Interviewer: The surface this nanobody covers is a helix and the neighbouring loop and strand of a type II toxin-antitoxin RelE/ParE family toxin from Reichenbachiella.

The target sequence is: MAKQVIWTNTAREERQKILEKYFKRDGHKNECKKLAFLIRSNVKFLSNYNFAGIESSYSGMRETTCGSCTLFYKIRNSSLTITGIFENRSKK

The starting nanobody is: QVQLQESGGGLVQPGGSLTLSCAASGYDFTIYATGWFRQAPGKENEGVAAISSRSGRTTYADSVKGRFTISRDNAKDTVYLRMNSLKPEDTAIYYCASYVRDRSTGKYYIYWGQGTQVTVSS

Structure prediction before any mutation:
């Protein structure tokens, strides 16, 4: 069963700012579309299948690379909450 | 470094068969779940099949149940998707993904392959 996906208000605002930045920077909008697709795909992965043996009582924040961004999230038995997303500034 | 690489895509007639491979490196994929996802032109990404960590339990999307089989070969560090009775609506780019704990940070990351095209033409 897929988990309910919840974006916090903060995370939604952060996502919008990043996508607007990419849209303005990318004259063909391809990089914005690629990033948007990758964000949706990572969220879909986390919500649809119990792939990683996530503990049922997990209370800490996890993070994952999402293209040039980092996605912050919490997984519960019935919900996936996206708590933040920010653009990585360094490739180190 | 964690890497996933898909292969085995191609052009096939309706009713035909293909087997996709997802070769994993840089981690012990046998203790992490691996999933197959697909994106058709103009559509959102959807989950197709997954094989869970350790236990090897499998999950399938309703649209592919009975036609697709996911399996794992631990000796080759490879996950397979056997696709039978292919239909034009199975046409998509197929991606494998795994949710892996980075030993140095203790944090979990989703790693995606680059994708392999499957085309089922009538």
């Amino acid at each position: 069963m897929a988990k309910q996906v919840i974006w916090t208000n903060t995370a939604r605002e952060e996502r919008q700012k990043i996508l607007e930045k990419y849209f303005k920077r990318d004259g063909h909008k391809n990089e914005c579309k690629k990033l948007a697709f990758l964000i949706r795909s990572n969220v879909k992965f986390l919500s649809n299948y119990n792939f990683a043996g996530i503990e049922s009582s997990y209370s800490g924040m996890r993070e994952t690379t999402c293209g040039s961004c980092t996605l912050f999230y919490k997984i519960r038995n019935s919900s996936l909450t996206i708590t933040g997303i920010f653009e990585n500034r360094s490739k180190k | 470094q964690v890497q996933l690489q898909e292969s085995g895509g191609g052009l096939v007639q309706p009713g035909g068969s293909l087997t996709l491979s997802c070769a994993a490196s840089g981690y012990d994929f046998t203790i992490y779940a691996t999933g197959w996802f697909r994106q058709a032109p103009g559509k959102e990404n959807e989950g197709v099949a997954a094989i869970s960590s350790r236990s090897g339990r499998t999950t399938y999307a309703d649209s592919v149940k009975g036609r697709f089989t996911i399996s794992r070969d631990n000796a080759k560090d490879t996950v397979y998707l056997r696709m039978n009775s292919l239909k034009p609506e199975d046409t998509a780019i197929y991606y494998c993904a795994s949710y892996v704990r980075d030993r140095s940070t203790g944090k979990y990351y989703i790693y995606w392959g680059q994708g392999t095209q499957v085309t089922v033409s009538s």

How do they meet?

Designer: Numbering sequentially along each chain, binder F37, A97, Y99, I110 and W112 gather around target F45, while the binder's CDR3 loop also reaches target E63 and T65. All structures and binding effects here are computed, and would need experiments to confirm them.

Interviewer: I need a binder at least as good as the start. Does I to F at position 110 clear that bar?

Designer: No, it is predicted to fall short. Binder I110, in CDR3, rests against target N42, F45 and L46. With phenylalanine there is no reliable placement of the binder, so I can only infer that a rigid ring fits poorly there.

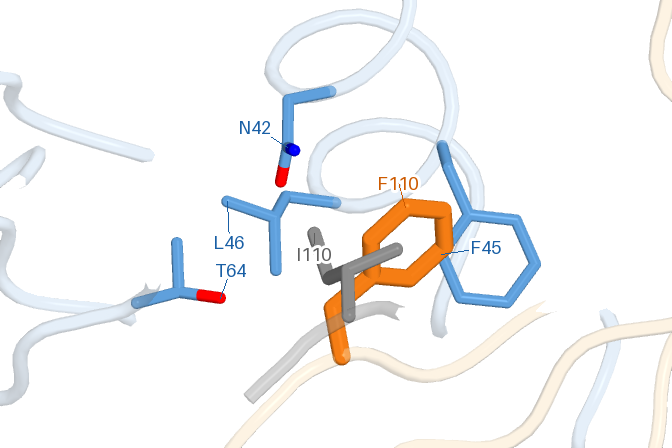
I to F at position 110, with the old side chain gray, the new one orange, and target N42, F45, L46 and T64 blue. Only one of the repeated predictions is pictured each time, with dashes for its possible hydrogen bonds; a bond that most other predictions lack is treated as absent in the text.

Interviewer: Does A to V at position 50, with I to L at position 110, impair binding?

Designer: Yes, predicted binding is impaired. Binder A50, in CDR2, touches target F51, and I110 meets the helix. Both mutations keep hydrophobic character, yet the variant's position is uncertain, and neither can be blamed alone.

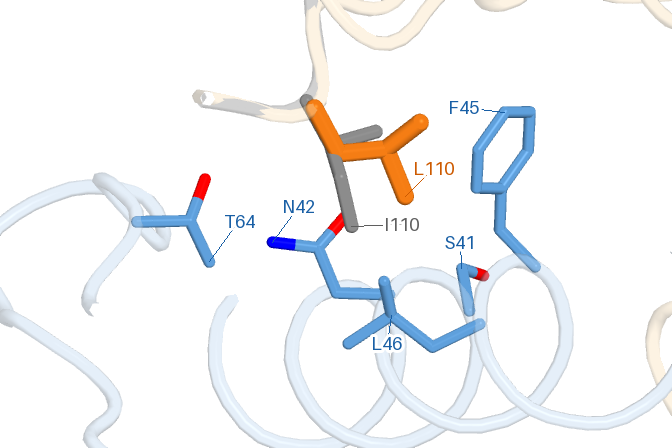
I to L at position 110, overlaid on the earlier pose, with target N42, F45 and L46.

Interviewer: Is binding impaired by G to F at position 35 plus Y to W at position 99?

Designer: Yes, in the prediction. Binder G35, in CDR1, grazes target F51. Binder Y99, in CDR3, lies against target F45, L46 and I54 and hydrogen-bonds to Y73. Enlarging both may crowd the interface, though no dependable structure shows it.

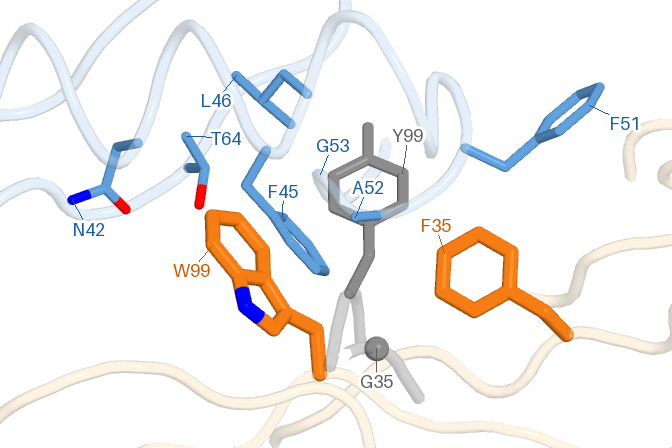
G to F at position 35 and Y to W at position 99, with target F45, L46 and F51.

Interviewer: Is K to D at position 107 bad news for binding?

Designer: Yes, it is expected to be. Binder K107, in CDR3, forms a salt bridge with target E63. The new contacts are unresolved, but aspartate would plausibly turn that attraction into repulsion.

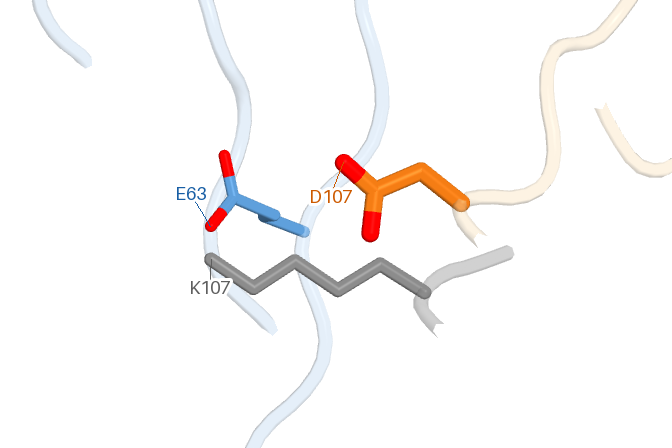
K to D at position 107, with target E63.

Interviewer: Tell me plainly whether I to Y at position 110 helps or harms.

Designer: It harms predicted binding. No trustworthy arrangement replaces isoleucine's fit against target N42, F45 and L46. Together with phenylalanine, this suggests that aromatic bulk is unwelcome here.

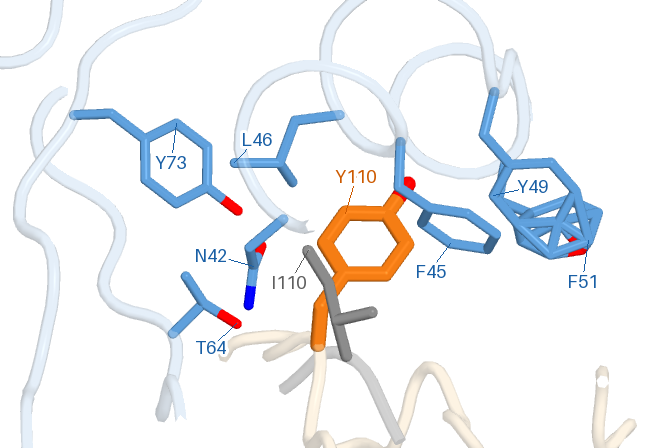
I to Y at position 110, with target N42, F45, L46 and Y73.

Interviewer: Would Y to F at position 108 count as affinity-maturing?

Designer: No, computed affinity stays about flat, so tyrosine remains. Binder Y108, in CDR3, only brushes target R62, E63 and T64. Phenylalanine makes a backbone hydrogen bond to T64 without clear benefit, and the hydroxyl seems dispensable.

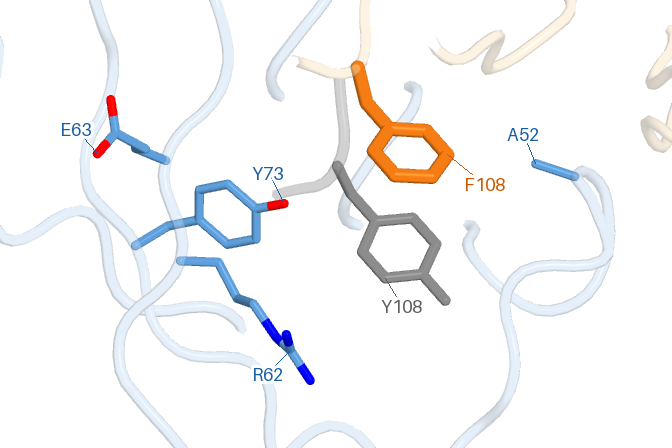
Y to F at position 108, with target A52, R62, E63 and Y73.

Interviewer: Does Y to I at position 108 at least match the best design so far?

Designer: No, its modelled binding falls short. Tyrosine's light contact with the target strand gives way to an uncertain binding geometry. Isoleucine branches next to the backbone, which may constrain this loop awkwardly.

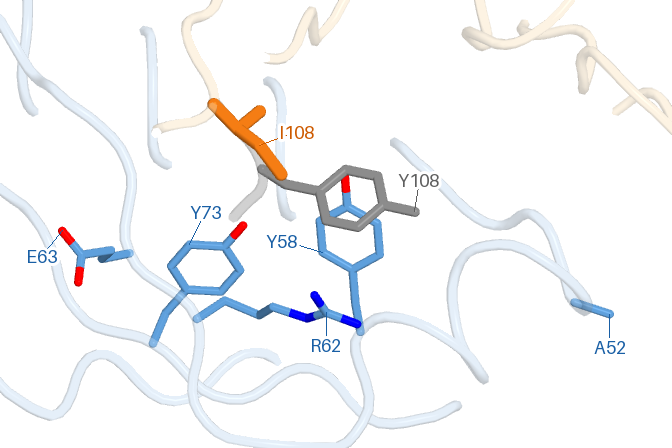
Y to I at position 108, with target Y58, R62 and E63.

Interviewer: Does G to H at position 35 impair binding?

Designer: Yes, it is predicted to. Glycine has no side chain and only skims target F51. The histidine variant cannot be placed with confidence, perhaps because there is little room for a ring.

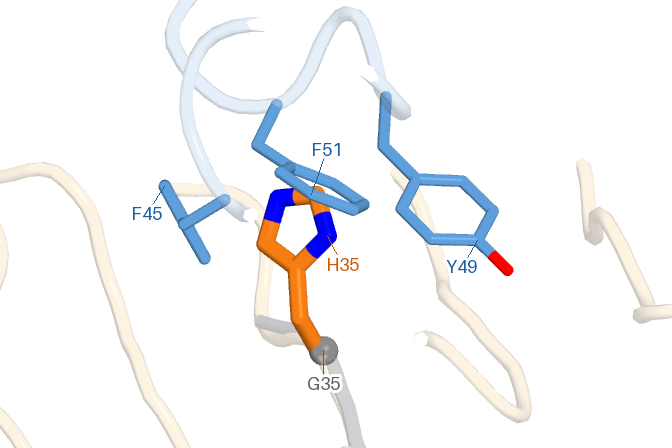
G to H at position 35, overlaid on the earlier pose, with target F45, Y49 and F51.

Interviewer: Is binding impaired by Y to M at position 108?

Designer: No, predicted binding is preserved, though the mutation is not kept. Flexible methionine grazes target E63 and T64 much as tyrosine does, suggesting that the ring contributes little.

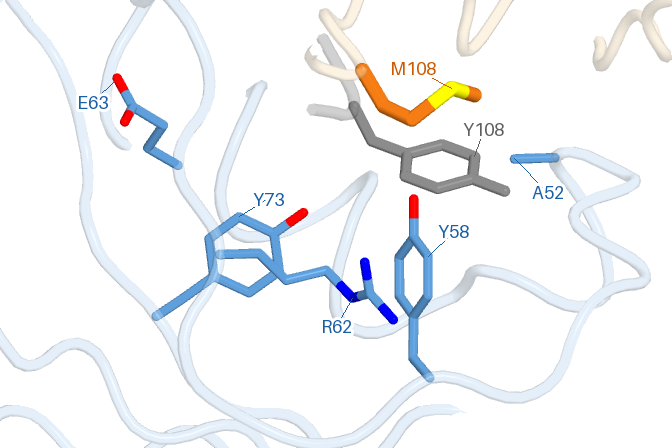
Y to M at position 108, with target Y58, R62 and E63.

Interviewer: Is Y to P at position 109 bad news?

Designer: Yes, for modelled binding it is. Binder Y109, in CDR3, leans on target T65. Proline removes the aromatic ring and the backbone amide hydrogen and restricts the chain. Any of these could matter, since no clear complex emerges.

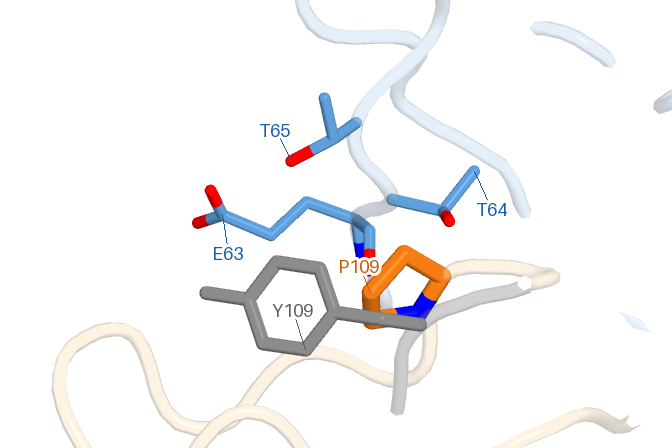
Y to P at position 109, overlaid on the earlier pose, with target E63, T64 and T65.

Interviewer: Does Y to R at position 108 help or harm?

Designer: Neither, really, by the prediction. Like tyrosine, arginine makes only glancing contact with target E63 and T64, and its charge finds no salt bridge. The start remains the best design so far.

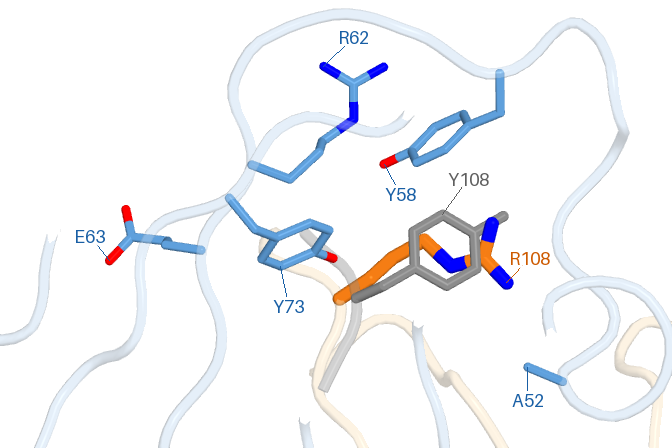
Y to R at position 108, with target R62, E63 and Y73.

Interviewer: Would Y to A at position 108 be affinity-maturing?

Designer: Yes, predicted affinity improves, and this becomes the best design so far. In place of tyrosine's faint contacts, alanine makes a backbone hydrogen bond to target T64. The binder shifts: its Y32 meets target I54 and its F37 meets target K44, while its K107 loses the packing and salt bridge with target E63. Phenylalanine also makes that hydrogen bond, so the gain more likely comes from a small side chain letting the binder resettle.

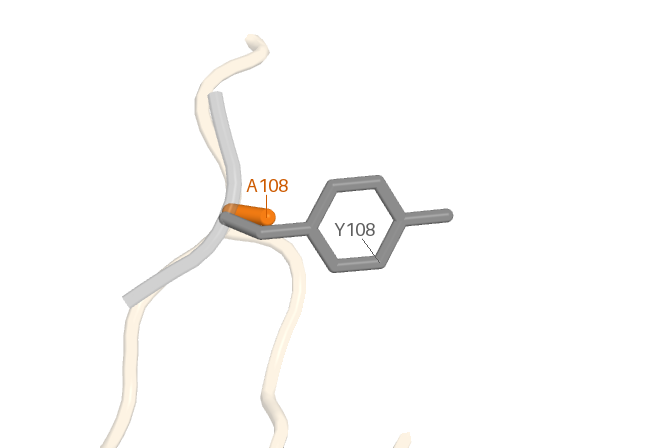
Y to A at position 108, with the earlier binder overlaid on the new pose and no target residue close enough to draw.

Interviewer: With A108 in place, does K to Q at position 107 clear the bar?

Designer: No, it is predicted to fall far short. Binder K107 now merely brushes target T65, and the glutamine variant has no well-defined placement. That slight contact does not explain so large a loss.

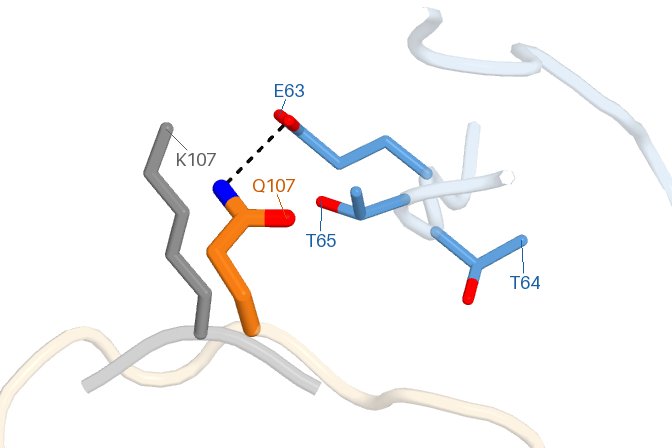
K to Q at position 107, with target E63, T64 and T65.

Interviewer: Does A to I at position 50, with Y to T at position 109, impair binding?

Designer: No, it improves computed binding, and both mutations carry forward. Binder A50 has no stable contact at this stage, whereas the longer isoleucine reaches target M1, N48 and Y49. Threonine replaces tyrosine's packing on target T65 with a hydrogen bond, suiting that polar partner, and binder I110 gains contact with target T64. This step cannot separate the two contributions.

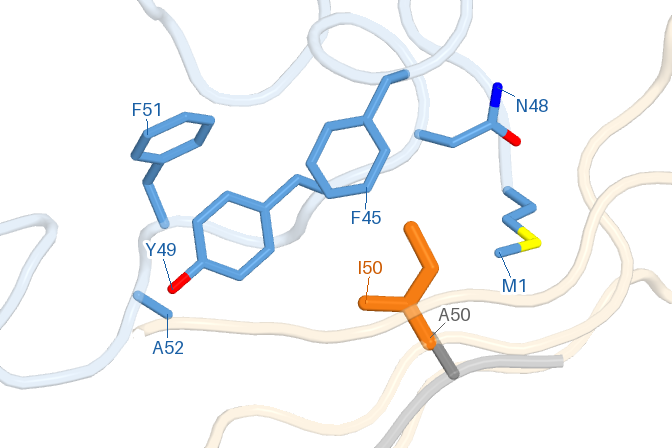
A to I at position 50, with target M1, N48 and Y49.

Interviewer: Is binding impaired by T to I at position 59?

Designer: Yes, severely, in the prediction. Binder T59, in CDR2, sits against target M1, while isoleucine hardly reaches target N48. Binder E44 also loses its salt bridge with target K44, and binder W112 its packing against target F45. The disturbance seems to spread across the interface.

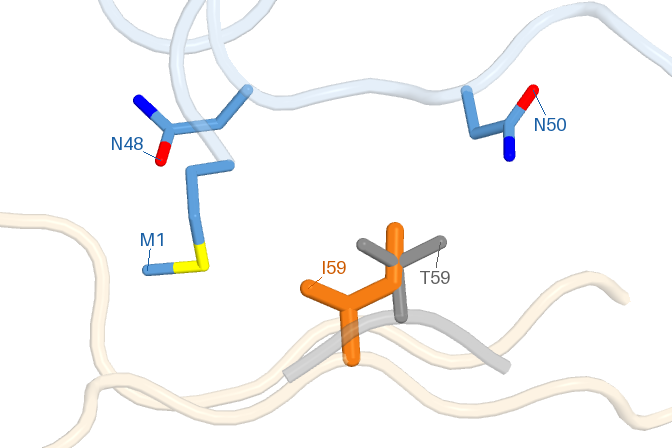
T to I at position 59, with target M1, N48 and N50.

Interviewer: Is S to D at position 52, with I to L at position 110, bad news?

Designer: Yes, very bad news for expected binding. Binder S52, in CDR2, skims target Y49 and N50, while I110 nestles among target N42, F45, L46 and T64. The variant's contacts are uncertain. Leucine at 110 appears in both this and an earlier unfavorable pair, which makes it suspect, but the added charge could also matter.

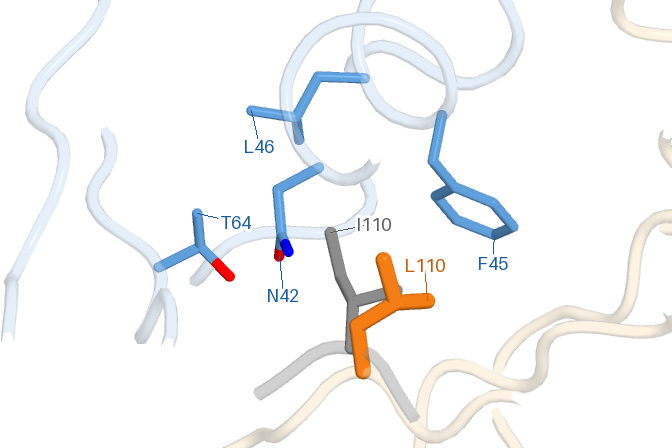
I to L at position 110, with target N42, F45, L46 and T64.

Interviewer: Plainly, does R to F at position 54 help or harm?

Designer: Neither, as modelled, so arginine stays. Binder R54, in CDR2, has no lasting target contact. Phenylalanine finds target I54, a sensible hydrophobic pairing, but an extra contact need not bring a net gain.

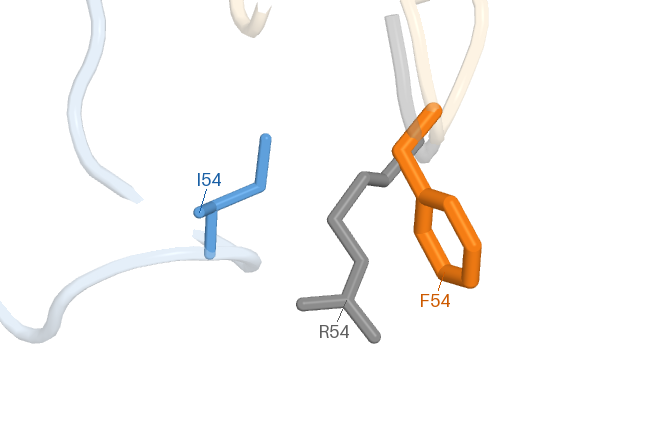
R to F at binder position 54, with target I54.

Interviewer: Would Y to V at position 99 be affinity-maturing?

Designer: Yes, predicted affinity rises greatly, and valine is kept. By now binder Y99 rests only on target F45, whereas valine contacts F45, Y49 and A52. Binder A108 also gains target G53, though binder I110 loses target T64. A compact hydrophobic side chain probably lets the target loop sit closer.

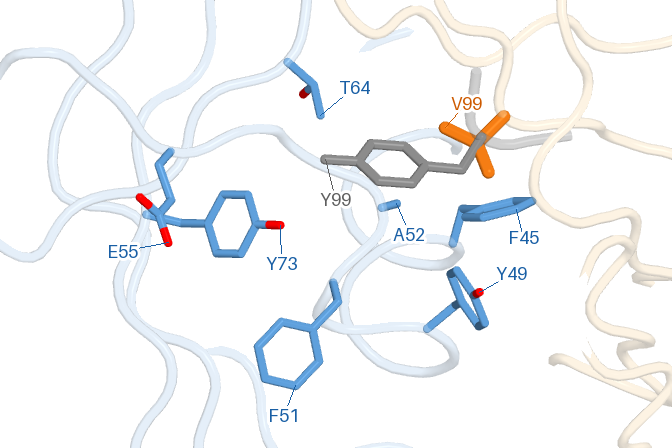
Y to V at position 99, with target F45, Y49 and A52.

Interviewer: Does A to D at position 97 equal the best design so far?

Designer: No, its computed binding falls far short. Binder A97, at the base of CDR3, puts its methyl group against target F45. Aspartate yields no convincing complex, probably because burying a charge against that ring is costly.

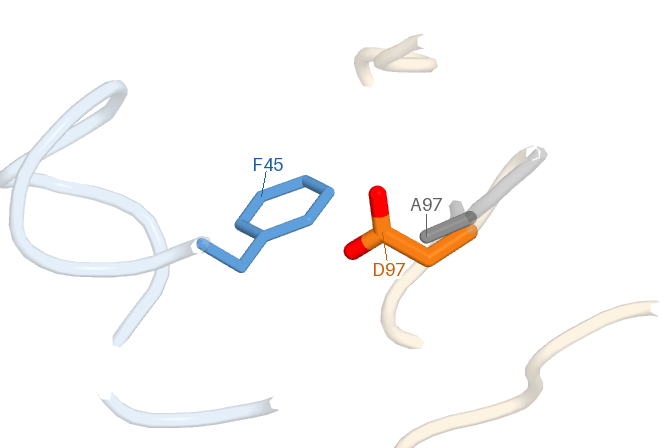
A to D at position 97, overlaid on the earlier pose, with target F45.

Interviewer: Which design is best overall?

Designer: The one combining A to I at position 50, Y to V at position 99, Y to A at position 108 and Y to T at position 109. It is predicted to bind far better than the start, with a confidently modelled interface.

Its sequence is: QVQLQESGGGLVQPGGSLTLSCAASGYDFTIYATGWFRQAPGKENEGVAIISSRSGRTTYADSVKGRFTISRDNAKDTVYLRMNSLKPEDTAIYYCASVVRDRSTGKATIYWGQGTQVTVSS

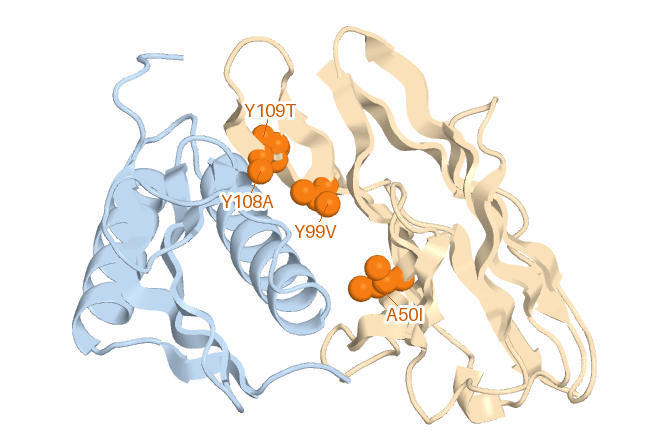
The whole final complex, with the target pale blue, the binder pale orange, and side chains that differ from the start as orange spheres.

Interviewer: What does this target want from a binder?

Designer: The predictions favor a close hydrophobic fit around target F45, made by aliphatic A97, V99 and I110 and the binder's aromatic framework residues F37 and W112. Binder A33, I50 and V99 extend that cover over target Y49. Polar contacts surround it: binder W112 hydrogen-bonds to target N42, binder E44 pairs with target K44, and a small residue at binder 108 makes backbone hydrogen bonds to target T65, which binder T109 also touches. I50 and T109 are supported only as a pair.

On the binder, the predictions also favor keeping G35, T59 and K107, and avoiding aromatic rings at 110, a negative charge at 97, isoleucine at 108 and proline at 109. At 99 and 108, they favor a compact side chain over a large ring.